A phenylalanine on a β-strand, flanked by small residues, marks this site on the target, an outer membrane protein beta-barrel domain-containing protein.

Target sequence: MRKFIGLGLLLGMFAVSAFAQEMATAPKAEIFGGYQYTRFDGGTNANGWNGAVTGNLNNWFGIAGDFSGAYKSQNGVSFNNYTYTFGPVVSYRHNETFTPFAHFLAGGYRASASFSGVSGSTNGFAMMFGGGVDVKATRHVGVRAIQFDWLSLHSNGNSDNNNMRISTGLLLRY

Starting minibinder, 72 residues: MKEYKMSSENYLLFMRAFNRAEEALASGDEEALRFAERELMELLAAVPQSEFDAGREMARDILEHIRRERNQ

This is the structural model for those sequences.
Amino acid sequence: MRKFIGLGLLLGMFAVSAFAQEMATAPKAEIFGGYQYTRFDGGTNANGWNGAVTGNLNNWFGIAGDFSGAYKSQNGVSFNNYTYTFGPVVSYRHNETFTPFAHFLAGGYRASASFSGVSGSTNGFAMMFGGGVDVKATRHVGVRAIQFDWLSLHSNGNSDNNNMRISTGLLLRY
Amino acid sequence: MKEYKMSSENYLLFMRAFNRAEEALASGDEEALRFAERELMELLAAVPQSEFDAGREMARDILEHIRRERNQ
Repeated sequence: MRKFIGLGLLLGMFAVSAFAQEMATAPKAEIFGGYQYTRFDGGTNANGWNGAVTGNLNNWFGIAGDFSGAYKSQNGVSFNNYTYTFGPVVSYRHNETFTPFAHFLAGGYRASASFSGVSGSTNGFAMMFGGGVDVKATRHVGVRAIQFDWLSLHSNGNSDNNNMRISTGLLLRY
Repeated sequence: MKEYKMSSENYLLFMRAFNRAEEALASGDEEALRFAERELMELLAAVPQSEFDAGREMARDILEHIRRERNQ
């Protein structure tokens, strides 16, 4: 039992205590679009786009769908990795301007490689844990200053657990 | 052949695709050659990211070798 011990219990205890305080009102929905950089297990660096849609159920809890494409070309070989993950988001809204958040998302990915007119692809299971800080710019526009994610990819009995993603971009809030 | 930093299982899969391509070249079977080349790239896409750099080099080396043999 060297895994995360009692994470759910600890979150539950802290959630009762932390969320007794007054919070700023969450937007009902948020749309994120931006840039991402991923360092994959083994050292491959790729970059591309990251988008997400979040529906907030109350001032601290929401459900998100996160989508991303990462691209790298080297020595004539093109690689891309598309992820699509879904899950809970918790947000700390005690400051009207700065909103730290954390999320745990799971879903799938599709990786493809091509060289000299020949291509192939595979699909697998993806998990993502991370968070970041959102900054309010206007009533309806924000900036995701930074989002940091640990990404775990599983396919055909293989797993890559040392992937890191950094994202930044714009938010639309409704 | 240069040494590739990958698992024996993945190395054997790449070599099997290479052997199929060589057999297709020897027999003149263009459809079999295309399937072997596609299989190689599918294997590359499926390689763990920790082995991807080695897989990229091996897939490129194999395809370049096959292309050289086709073109004389």

All structures and effects on binding described here were computed, and none was measured.

At the start, binder helix 2 lay along the target's S112 to T122, a stretch that includes that phenylalanine, F115. Helix 3 ran from the target's F40 and D160 past F79 and N75 to F115. Each candidate made substitutions in the reference, the best binder so far.

## Candidate 1

In the presence of E37Q+Q49M+D53Q, predicted binding appeared enhanced. M49 kept the glutamine's contacts with target F40, D41 and D160 and also reached T44 and F79, plausibly because a flexible nonpolar chain suits the two aromatic rings. Q37 still rested on target V118, while Q53 gave up a hydrogen bond to target T44. No substitution could be credited alone, and all three entered the reference.

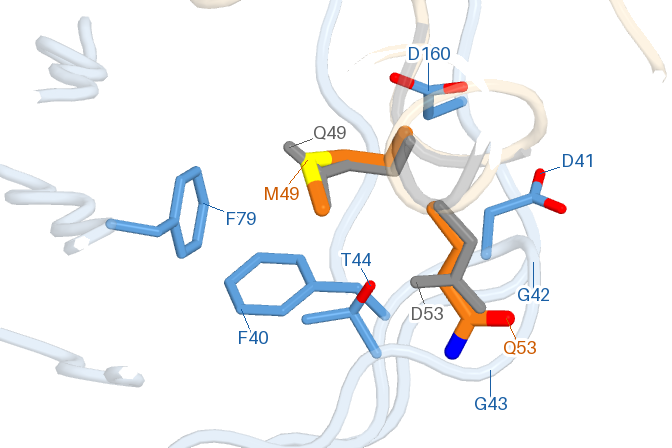
Q49M and D53Q beside target F40, T44, F79 and D160, with old side chains gray, new ones orange and target residues blue. The close-ups each come from a single predicted structure, whose polar contacts are dashed; the text follows the consensus of the predictions, so the two can differ.

## Candidate 2

With R60E, modelled binding improved. The arginine had lain against target N75 and F115; the glutamate left F115 and hydrogen-bonded to N75. A carboxylate is a good acceptor for an asparagine amide, which may explain the gain. E60 was carried forward.

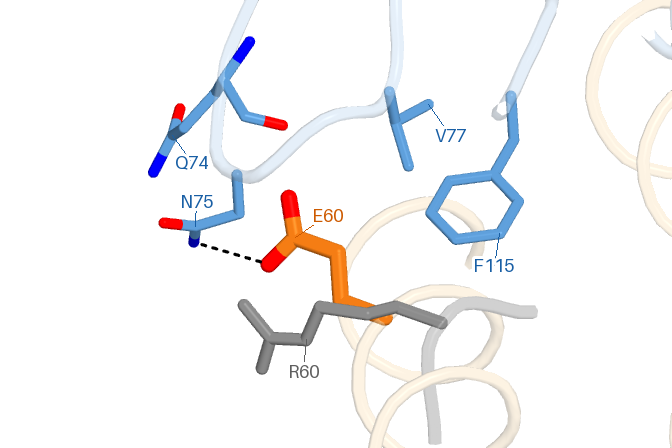
R60E beside target Q74, N75, V77 and F115.

## Candidate 3

With M49H+F52L in place, predicted binding fell sharply. L52 kept the phenylalanine's contacts with target T44 and F79. H49 lost both, turning toward target Y109 and L153 and hydrogen-bonding to N81 and D160. The new polar bonds may have been a poor trade for methionine's packing. The reference stood.

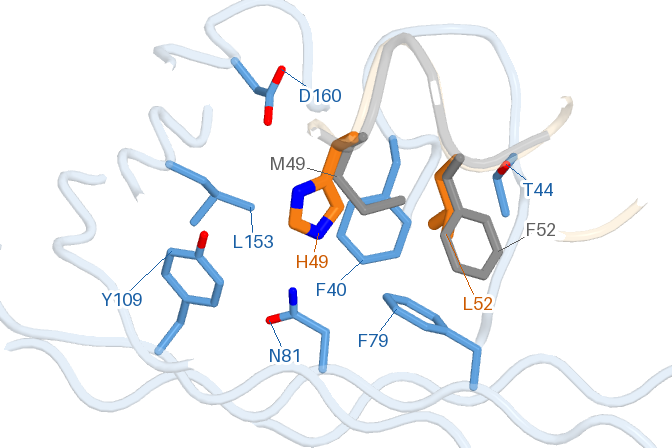
M49H and F52L among target F40, T44, F79, N81 and D160.

## Candidate 4

Introduced into this binder, A45N+S50H was a large setback for computed binding and was dropped. A45 had sat against target S112 and S121, and the backbone of S50 had bonded to target D160. The variant could not be placed reliably, so crowding of the strands by asparagine was only a possibility.

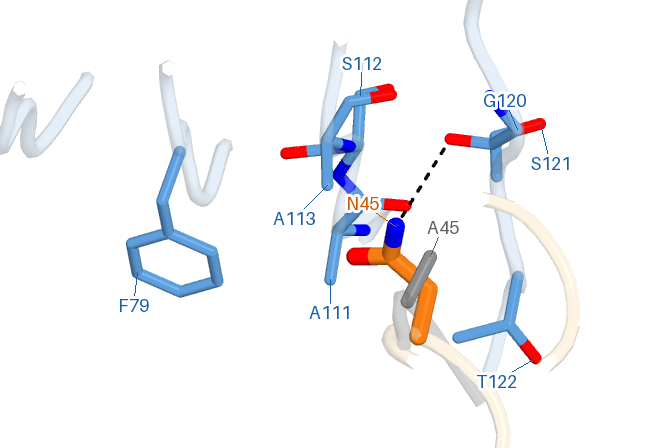
A45N near target S112, A113, S121 and T122.

## Candidate 5

The R34K+F52A+L63I variant was predicted to bind far less tightly than the reference. A52 lost target F79 and only grazed T44, K34 nearly lost target V118, and I63 still met target F115. Stripping a large hydrophobic group from position 52 was a likely cause, though not an isolated one. None was kept.

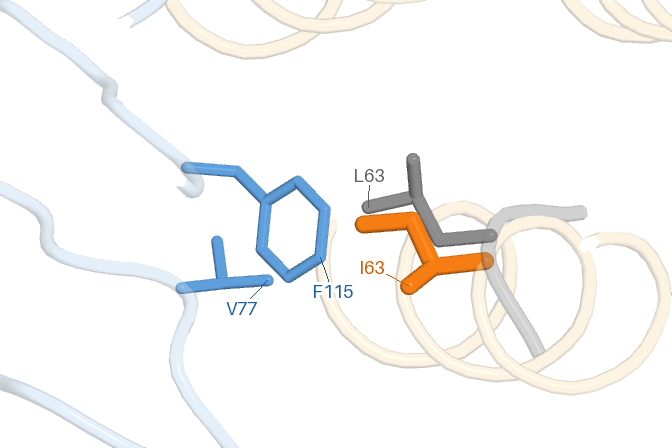
L63I beside target V77 and F115.

## Candidate 6

In the presence of R34Q+M41E+L63V, modelled binding appeared greatly diminished, and no dependable complex emerged. In the reference, which was retained, R34 touched target V118, L63 touched target F115, and M41 covered target A113, S114, F115 and S119. Burying a charge on that uncharged patch would probably be costly.

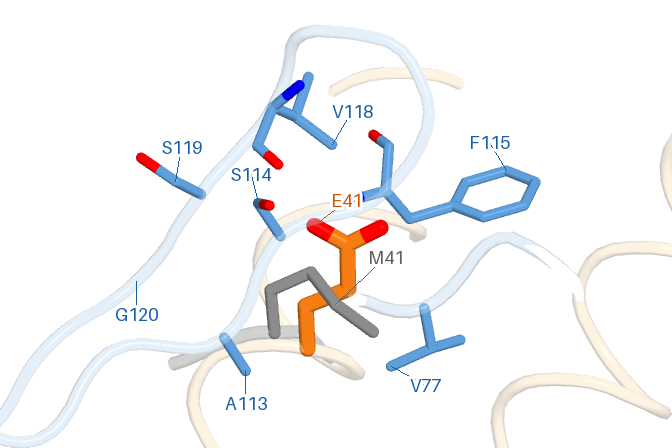
M41E, overlaid on the reference pose, near target A113, F115 and V118.

## Candidate 7

With A54G+G55A, predicted binding improved. Neither position had a steady contact with the target before or after, so contacts did not explain the gain. Moving the glycine may have subtly changed the packing or flexibility of helix 3. Both substitutions joined the reference.

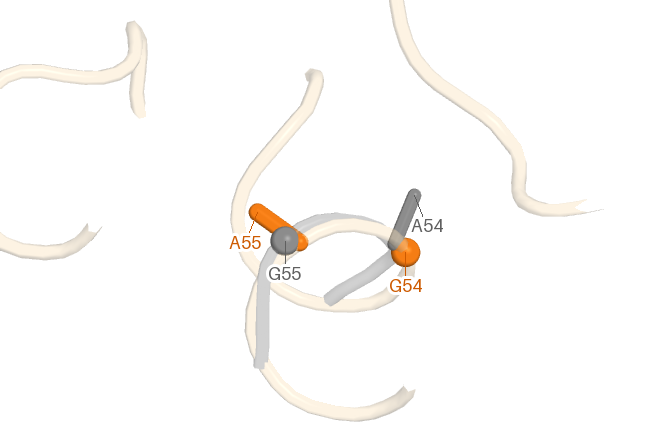
A54G and G55A, with no target residue near enough to draw.

## Candidate 8

With M41W+M49D in place, computed binding fell steeply, and the binder's position became uncertain. M41 had spanned the strands around target F115, and M49 had reached target F40 and F79. Tryptophan may have been too bulky, while aspartate would bring a negative charge near target D41 and D160. Both methionines stayed.

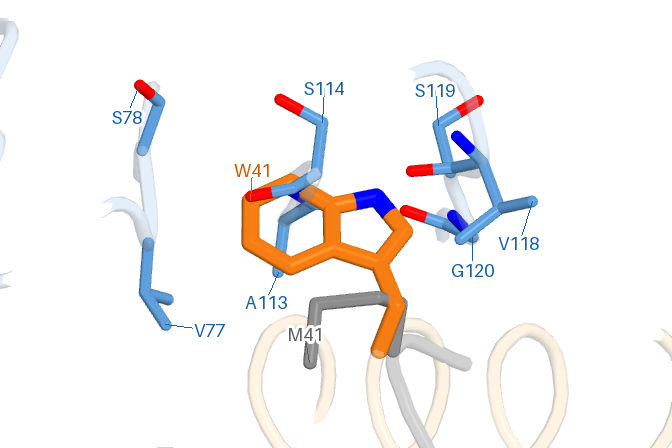
M41W, overlaid on the reference pose, near target V77, A113 and V118.

## Candidate 9

Introduced into this binder, A45S+Q53D was roughly neutral for predicted binding. S45 stayed against target S112 and S121, adding hydrogen bonds to the S121 backbone and T122. D53 bonded to target T44 in place of the G43 backbone. Serine seemed small enough to fit, but the added bonds brought no net gain, and the reference was unchanged.

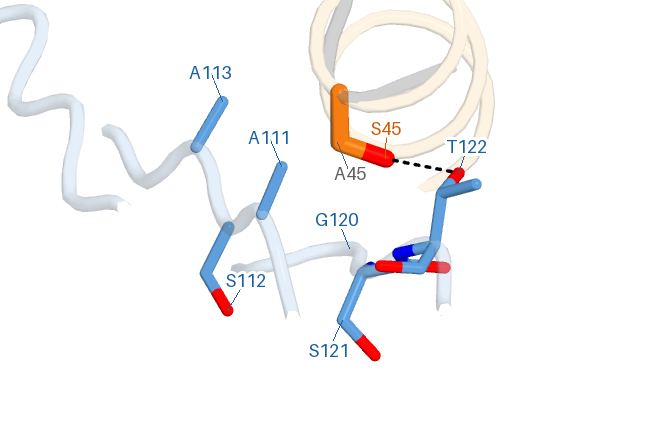
A45S beside target S112, S121 and T122.

## Candidate 10

The M49R+E60H variant was expected to bind much less tightly than the reference and was set aside. R49 kept most of methionine's contacts but lost target T44, and H60 bonded to the backbone of target N75 instead of its side chain. Despite the nearby target aspartates, a charge against the aromatic rings may have been unfavorable; losing the glutamate may also have mattered.

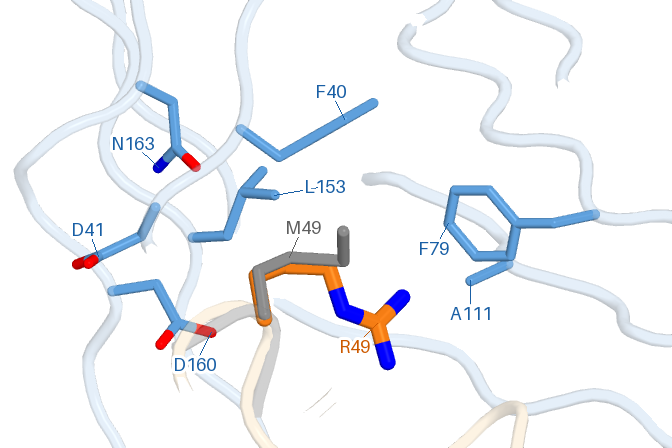
M49R among target F40, D41, F79 and D160.

## Candidate 11

In the presence of A45W+R56G, predicted binding appeared severely diminished, with no trustworthy bound arrangement. Tryptophan probably could not fit where alanine had met target S112 and S121, and glycine removed the side chain that had bonded to target Q74. Neither was adopted.

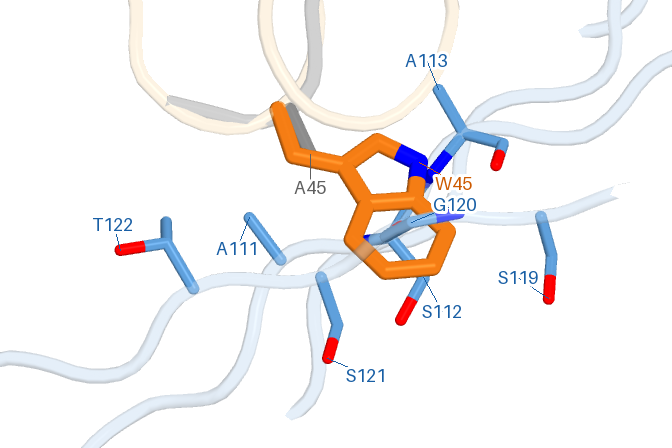
A45W, overlaid on the reference pose, near target S112, G120 and S121.

## Candidate 12

With E42Q+E60Q, modelled binding suffered. Q42 stayed on target G120 and added a hydrogen bond to the S121 backbone. Q60 reached target V77 and bonded to the backbones of Q74 and N75, giving up the N75 side-chain bond. That bond, or either negative charge, may have been worth more than the additions. Both glutamates remained.

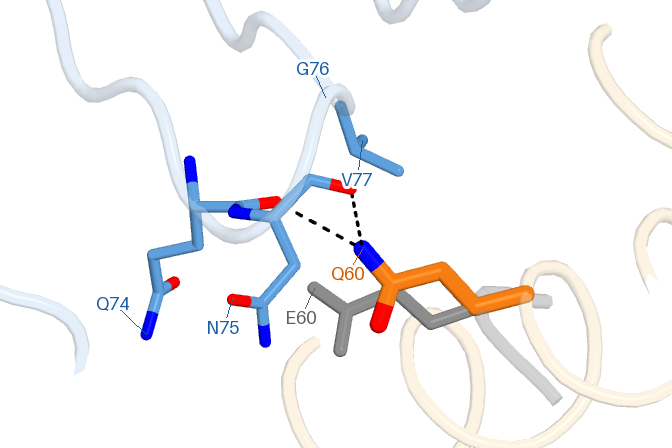
E60Q beside target Q74, N75, G76 and V77.

## Candidate 13

With F52L+R56L in place, predicted binding stayed about level, and the reference held. L52 preserved the packing against target T44 and F79, while L56 lost the hydrogen bond to target Q74 and only brushed the surface. Leucine thus seemed adequate at position 52, which pointed to M49H as the main liability in candidate 3.

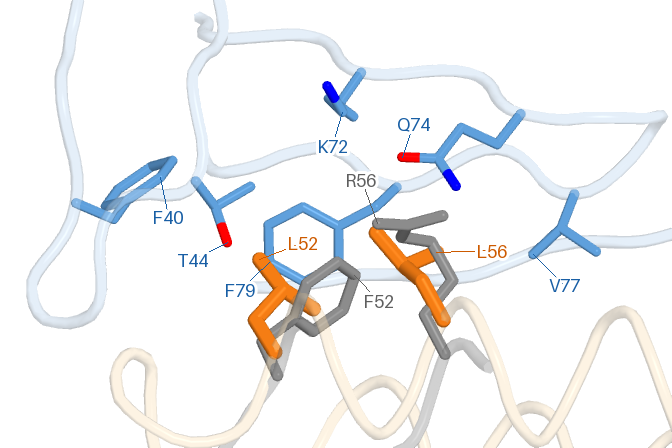
F52L and R56L near target T44, Q74, V77 and F79.

## Candidate 14

Introduced into this binder, R34M+A45F+R56K was a major setback for computed binding and was discarded. No reliable complex was obtained. R34 had only grazed target V118, and the bond from R56 to target Q74 had already seemed dispensable. Suspicion therefore fell on forcing a ring into alanine's place against target S112 and S121.

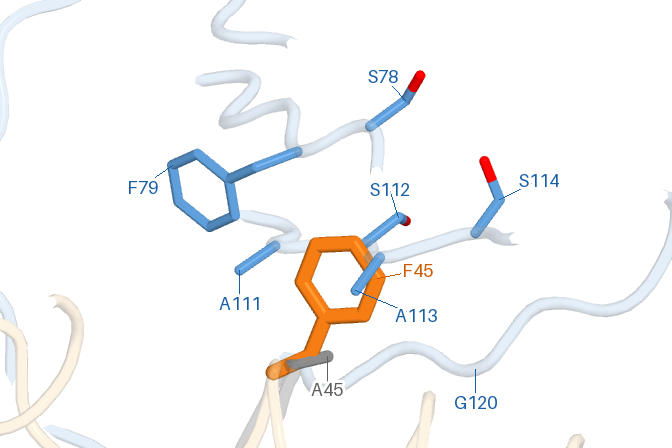
A45F, overlaid on the reference pose, near target F79, S112 and A113.

## Candidate 15

The A46Y+S50H+R56G variant was predicted to bind about as tightly as the reference. Y46 turned a glancing contact with target N156 into packing and a backbone hydrogen bond. H50 kept serine's backbone bonds to target D41 and D160 and added another bond to D160, while G56 lost target Q74. Gains and losses may have cancelled, and none was kept. The tolerance of H50 here implicated A45N in candidate 4.

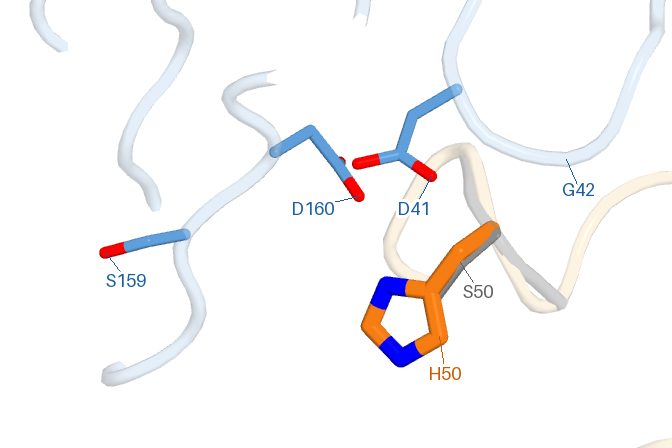
S50H beside target D41, G42, S159 and D160.

## What the target wants

The best design was candidate 7, carrying E37Q+Q49M+D53Q+A54G+G55A+R60E. Its interface was modelled with confidence, and its predicted binding was far better than that of the starting design.

Final sequence: MKEYKMSSENYLLFMRAFNRAEEALASGDEEALRFAQRELMELLAAVPMSEFQGAREMAEDILEHIRRERNQ

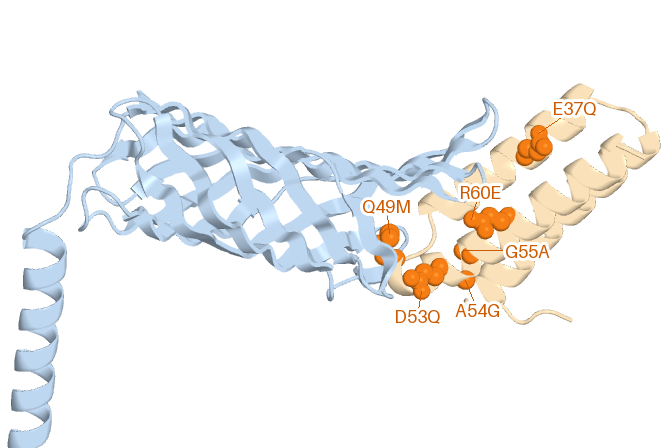
The final complex, with the target pale blue, the binder pale orange and side chains that differ from the start as orange spheres.

The predictions favored flexible hydrophobic side chains on the target's aromatic patches: binder M49 against F40 and F79, phenylalanine or leucine at binder position 52 against T44 and F79, and binder M41 and L63 against F115. They also favored a small residue, alanine or serine, at binder position 45, and glutamate at 60 to pair with target N75. The binder's backbone at 49 and 50 supplied hydrogen bonds to target D160 and D41. Glycine at binder position 54 with alanine at 55 was preferred without steady contact, while the side chains at 46, 50, 53 and 56 appeared more forgiving.

The predictions disfavored asparagine or aromatic rings at binder position 45, charged residues or histidine at 49, glutamate or tryptophan at 41, and alanine at 52, although each warning was inferred from combined substitutions. Extra hydrogen bonds alone were no dependable route to tighter predicted binding.